Scientist: How does a nanobody grip a helical surface where exposed hydrophobic side chains lie among charged and polar ones? That is the problem posed by EspC, an excreted type VII ESX virulence factor from Segniliparus.

The target sequence is MKLNTERARQAGREVLTAAEELKSDQTPDSLRSASQRLRGLELSDALSDAATGYEDFLRRFGNELEWLGNTVVSAADVVDMTEEAAKASFDQVDIPV

The starting nanobody is EVQLVESGGGLVQPGGSLRLSCTTSTSLLRFPRVGWYRQAPGKQRELVASIILGTVIIYADSMKGRFTISRDNARNTVFLEMNNLTTEDTAVYYCNARRYGGGGSEYDYWGQGTQVTVSS

In silico complex, binder last:
Amino acid sequence: MKLNTERARQAGREVLTAAEELKSDQTPDSLRSASQRLRGLELSDALSDAATGYEDFLRRFGNELEWLGNTVVSAADVVDMTEEAAKASFDQVDIPV
Amino acid sequence: EVQLVESGGGLVQPGGSLRLSCTTSTSLLRFPRVGWYRQAPGKQRELVASIILGTVIIYADSMKGRFTISRDNARNTVFLEMNNLTTEDTAVYYCNARRYGGGGSEYDYWGQGTQVTVSS
Repeated sequence: MKLNTERARQAGREVLTAAEELKSDQTPDSLRSASQRLRGLELSDALSDAATGYEDFLRRFGNELEWLGNTVVSAADVVDMTEEAAKASFDQVDIPV
Repeated sequence: EVQLVESGGGLVQPGGSLRLSCTTSTSLLRFPRVGWYRQAPGKQRELVASIILGTVIIYADSMKGRFTISRDNARNTVFLEMNNLTTEDTAVYYCNARRYGGGGSEYDYWGQGTQVTVSS
């Protein structure tokens, strides 16, 4: 039981880290820089639109991964907190009601 | 900034009942873990009840059957109904919300606490 929750927490933290990496990806900024160097050409507008679209995708996917990671870690919380509640009751002979 | 505000504490006789409320300044749906803890003087803070992922409810075994946790997502409010209170339930009760971030970050938010006193 405890080993399984530690693996779940680790997996959840890895997903959360991946979410942060997606949200911090600098490709949209690189596309915007290229767009600025090509001012006056139709390619400049295309690069700017691609930057915005990719940035929106990275944000949306990163948010989905963040929720997934939170769900995985919180599921491990359920297991750990249930075990702690049971241990506390078992360790007490006279439990108030 | 996330703020949690508890209310509903007070003085009650043994055997009595109280309903605590905790209102959050932002959507409860942002928090996979919300709950109630309590701390009596000179003791460590202890779990009373928690709602995890909106549906899994955990009670400390000593509160089981006497206390009920619930939530109203539309009002961003978490409730704790406490029945058949005894003097040993006297404590400051705290509302808690938790979420996780990247890099192993944990974001815990606590209210100011509301005093519950059970006395003859």

Colleague: Numbering runs sequentially along each chain, without an antibody scheme. The structures, and whether each substitution helps or hurts, come from computation and have not been checked by experiment.

At the start, the binder's CDR2 covers target T71, S74, V78 and M81. In CDR1, P32 rests against target W67 and N70, while R33 pairs with target D77. In CDR3, R99 pairs with target E66, and Y100 lies over target N70 and V73. Each mutant is compared with the parent, the best design so far.

Scientist: What does I52F do in CDR2?

Colleague: Predicted binding is weaker. The binder's I52 fits against target S74, V78 and M81, whereas the phenylalanine mutant cannot be placed reliably. Both side chains are hydrophobic, so the broad, rigid ring may simply be the wrong shape.

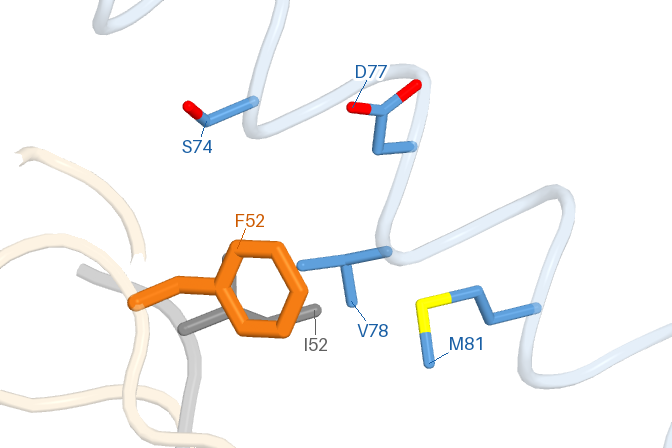
I52F near target S74, D77, V78 and M81, with the old side chain gray, the new one orange and target residues blue. Each close-up shows one of several predicted models, with close polar atoms joined by dashes; the text goes by what most predictions agree on, which may be fewer bonds.

Scientist: And I52L+G102R, in CDR2 and CDR3?

Colleague: The pair weakens predicted binding and leaves the docking uncertain. Leucine keeps the size of I52 but moves its branch, while arginine adds bulk and charge where G102 only grazes target L16, T17 and E20. Either could be responsible.

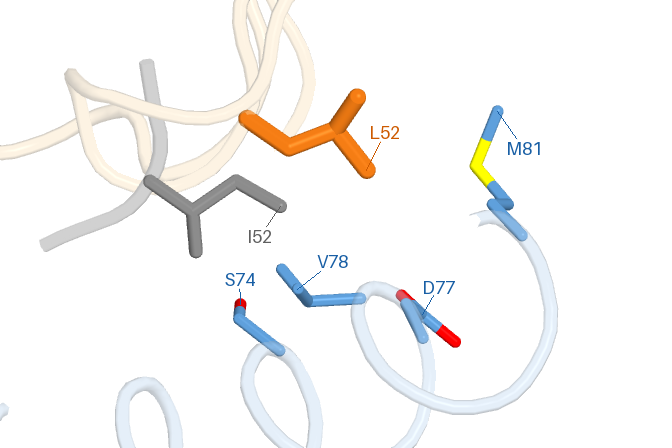
I52L beside target S74, D77, V78 and M81.

Scientist: How does R33N fare in CDR1?

Colleague: It is predicted to bind more weakly. The binder's R33 forms a salt bridge with target D77 and leans on M81. Asparagine is shorter and neutral, so it probably cannot do both jobs, though no dependable model of this complex emerges.

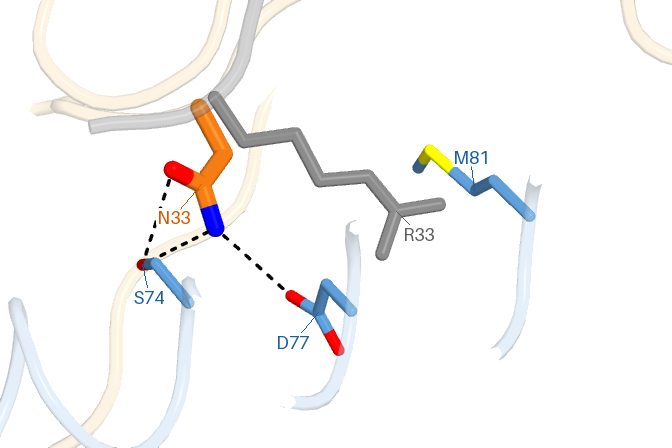
R33N with target S74, D77 and M81.

Scientist: What about R30T+Y100N, in CDR1 and CDR3?

Colleague: Weaker predicted binding, with no clear docking arrangement. The binder's R30 only brushes target W67, but Y100 covers N70 and V73, hydrogen-bonds to D77, and bonds to N70 through its backbone. Losing the ring seems the likelier cause, but the pair does not separate the effects.

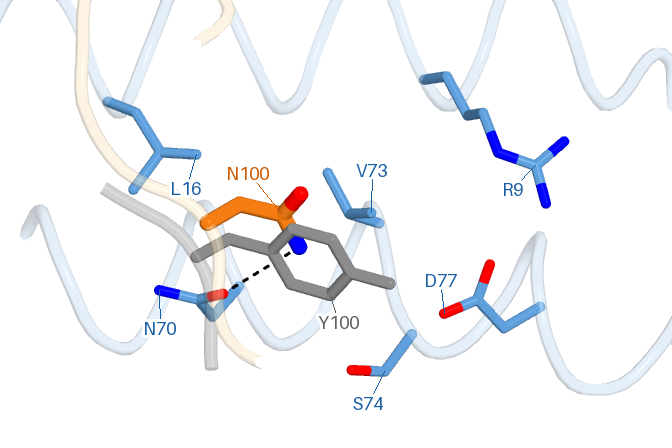
Y100N among target R9, L16, N70, V73, S74 and D77.

Scientist: What happens with R30Q+G102A, in the same loops?

Colleague: Predicted binding is stronger, and this mutant becomes the parent. The binder's Q30 gives up arginine's faint touch on target W67. Meanwhile A102 settles against target E20, which glycine only skimmed. A methyl group may fill a small gap and restrain the loop, but neither substitution can take the credit alone.

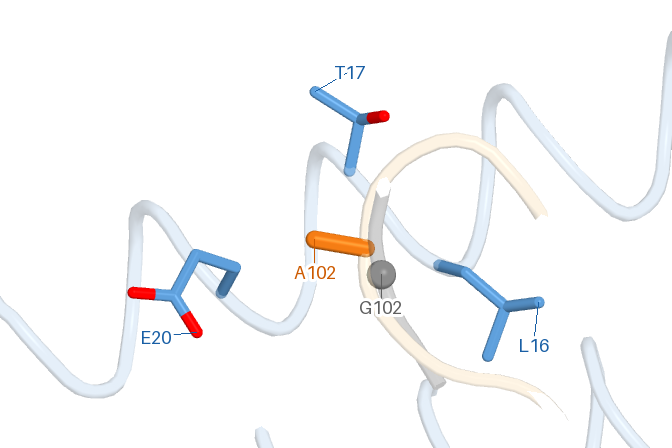
G102A next to target L16, T17 and E20.

Scientist: How does Y100E compare with that parent?

Colleague: It comes out weaker in predicted binding. The binder's E100 keeps the backbone bond to target N70 and the contact with V73, adds a salt bridge to R13, and rests against L16 and N70. Binder A102 and G103 also gain backbone hydrogen bonds to target E66 and L16, respectively.

However, tyrosine's bond to target D77 disappears, as do the contact of binder I52 with M81 and the bond from binder G103 to T17. The gains apparently fail to cover those losses and the cost of partly shielding a charge from water.

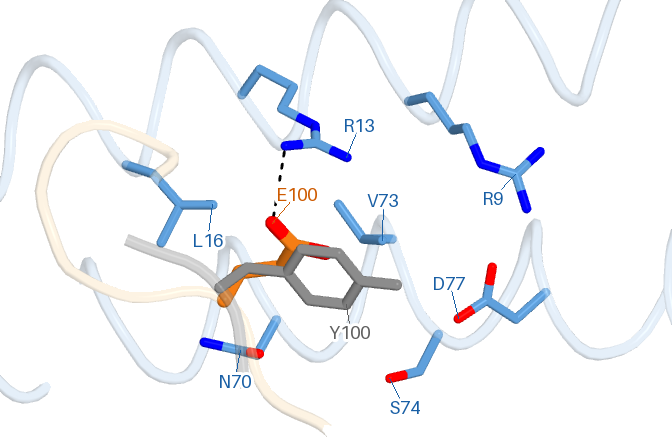
Y100E amid target R9, R13, L16, N70, V73, S74 and D77.

Scientist: And Y100F?

Colleague: Predicted binding weakens, and the binder's position becomes uncertain. Phenylalanine keeps the ring but lacks the hydroxyl that can donate a hydrogen bond to target D77. That suggests tyrosine's polar tip matters here.

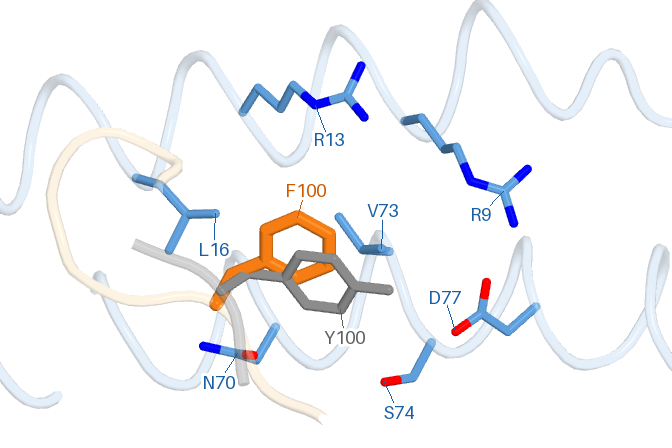
Y100F with target R9, R13, L16, N70, V73, S74 and D77.

Scientist: What does I58Y do in CDR2?

Colleague: Predicted binding is about the same, so the parent stays. The binder shifts somewhat, and its tyrosine lies against target M81 as isoleucine does. This position seems to accept a ring without profiting from it.

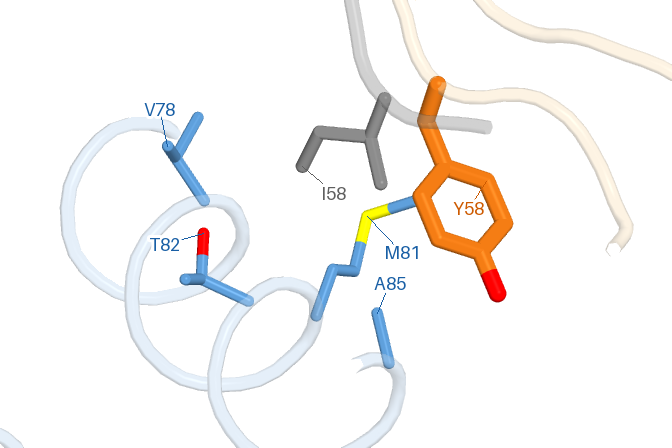
I58Y near target V78, M81, T82 and A85.

Scientist: What about G104L in CDR3?

Colleague: It strengthens predicted binding and is carried forward. The binder's G104 hardly reaches target R13 and L16, whereas leucine nestles against R13 and V73. Arginine has a hydrocarbon stem, so together with valine it can plausibly offer leucine a nonpolar seat. The gain comes even though binder R33 loses its salt bridge to target D77 and binder G103 its bond to T17.

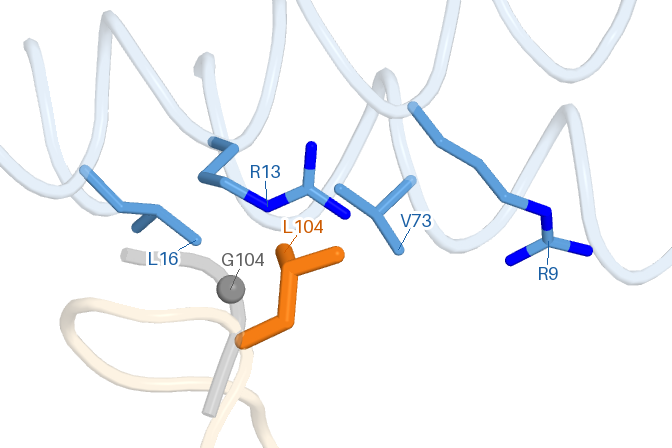
G104L against target R9, R13, L16 and V73.

Scientist: And G54E in CDR2?

Colleague: There is little change in predicted binding, and it is not kept. Neither glycine nor glutamate holds a lasting contact with the target, so the added charge probably stays in water.

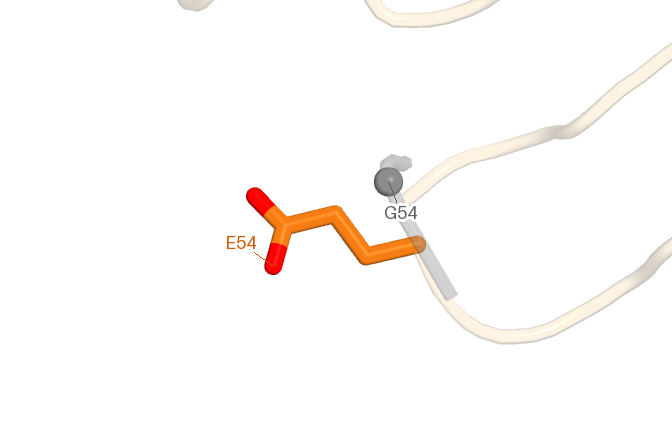
G54E, with no target residue near enough to draw.

Scientist: How does I58L+G101I fare, in CDR2 and CDR3?

Colleague: Predicted binding is much weaker, and the complex cannot be modelled reliably. In this parent, I58 only skims target M81 and G101 only skims L16, so lost contacts explain little. Isoleucine may crowd the loop or forbid a backbone shape open to glycine, but I58L could contribute too.

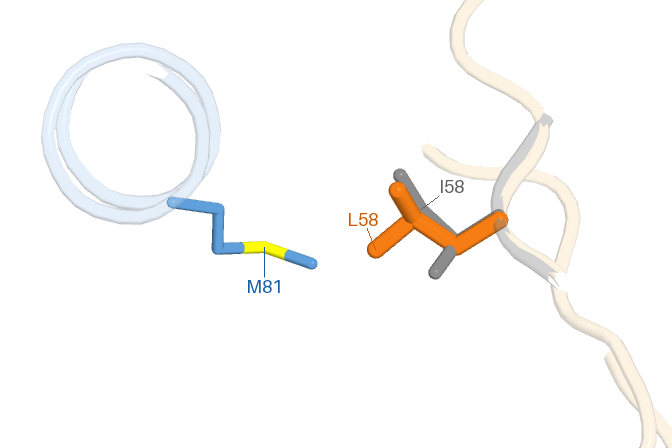
I58L near target M81, with the mutant laid onto the parent's pose.

Scientist: What about P32Q+A102Y, in CDR1 and CDR3?

Colleague: Together they make predicted binding far weaker, leaving no trustworthy placement. The binder's P32 sits against target N70, and its A102 against E20. Glutamine removes proline's backbone restraint, while tyrosine needs far more room than a methyl group. Either might upset a close fit.

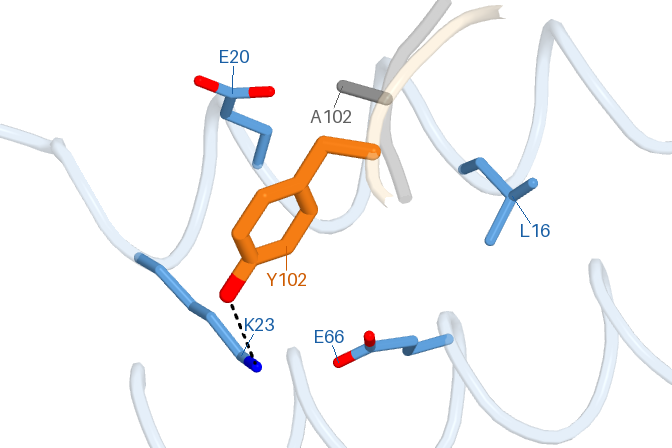
A102Y among target L16, E20, K23 and E66.

Scientist: What does Y100D give?

Colleague: Much weaker predicted binding, with the docking unresolved. The binder's tyrosine covers target V73 and bonds to D77. Aspartate is short, offers little nonpolar surface and brings a negative charge toward another acid, all plausible drawbacks.

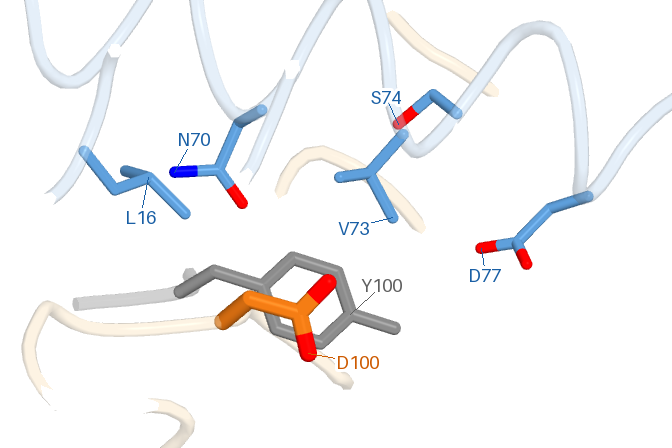
Y100D beside target L16, N70, V73, S74 and D77.

Scientist: And L53T+R99T, in CDR2 and CDR3?

Colleague: Predicted binding is far weaker, and no convincing complex forms in the model. The binder's L53 spreads over target T71, S74 and A75, small residues that leave room for leucine. Its R99 makes only glancing contact with E66 and N70 in this parent. Threonine shortens both side chains and removes a positive charge near E66, so the cause could lie at either position.

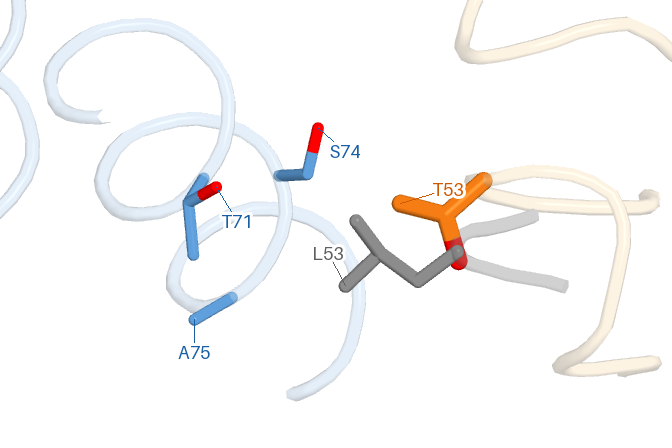
L53T facing target T71, S74 and A75.

Scientist: How does Y100R fare?

Colleague: The prediction is much weaker binding, with no reliable placement. Arginine could in principle pair with target D77, but it replaces the ring over V73 with a flexible, charged chain. Taken with the other substitutions at binder position 100, this suggests that ring and hydroxyl are needed together.

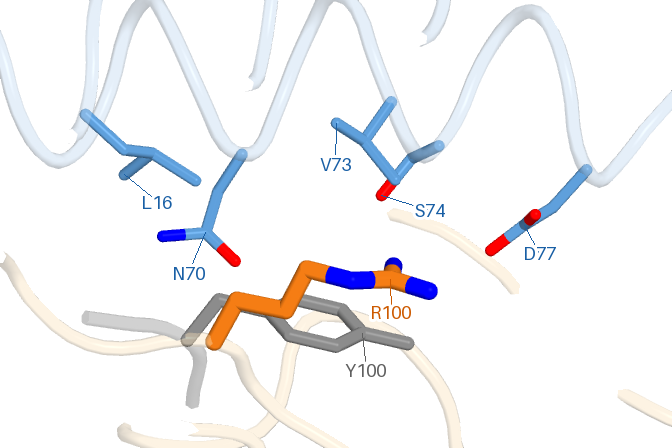
Y100R near target L16, N70, V73, S74 and D77.

Scientist: What about R98D in CDR3?

Colleague: It leaves predicted binding far weaker and the binder's orientation unsettled. R98 has no persistent contact with the target, so the contacts do not explain this. Reversing the charge might disturb the loop's own shape.

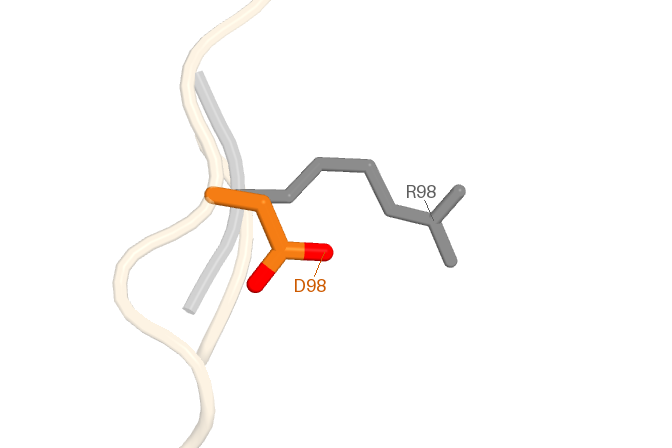
R98D with the mutant laid onto the parent's pose and no target residue close enough to draw.

Scientist: And L28G in CDR1?

Colleague: Predicted binding is stronger, making this the new parent. The binder's L28 has no stable hold on the target, and glycine merely brushes N63. The gains are nearby: binder S27 makes a backbone hydrogen bond to target N63, and binder P32 now rests against W67. Glycine's flexibility may let CDR1 settle closer.

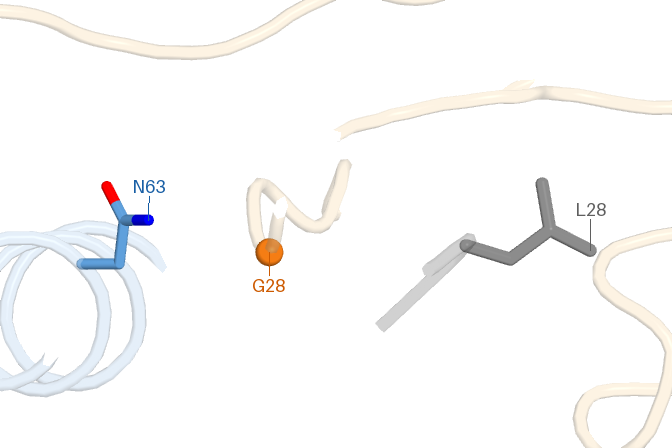
L28G near target N63, with the old binder laid onto the new pose.

Scientist: Which design is best overall?

Colleague: That one, carrying L28G+R30Q+G102A+G104L. Its predicted binding is far stronger than the starting nanobody's, though the modelled interface has only moderate confidence.

Its sequence is EVQLVESGGGLVQPGGSLRLSCTTSTSGLQFPRVGWYRQAPGKQRELVASIILGTVIIYADSMKGRFTISRDNARNTVFLEMNNLTTEDTAVYYCNARRYGAGLSEYDYWGQGTQVTVSS

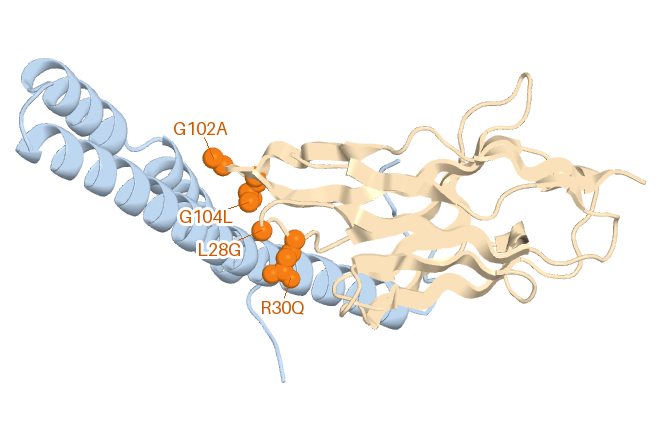
The final complex, with the target pale blue, the binder pale orange and side chains that differ from the start as orange spheres.

Scientist: So what does this target want from a binder?

Colleague: The predictions favor well-fitting nonpolar side chains supported by hydrogen bonds. The clearest preference is tyrosine at binder position 100, covering target V73 and bonding to D77 and, through its backbone, N70. Nearby, they favor leucine at 104 against target R13 and V73. Small A102 meets target E20 and R99 pairs with E66, though neither is tested alone.

In CDR2, aliphatic I52, V56 and I58 cover target V78 and M81, while L53 lies over T71, S74 and A75. In CDR1, glycine is favored at 28, with S27 bonding to target N63 and both Q30 and P32 against W67.

The predictions argue against replacing binder Y100, putting phenylalanine at 52, or making R33N or R98D. Bulk at 101 or 102 is suspect, but only on evidence from paired substitutions. Finally, avoid judging a mutant by salt bridges alone: Y100E gains one and is predicted to bind more weakly, while G104L loses one and is predicted to bind more strongly.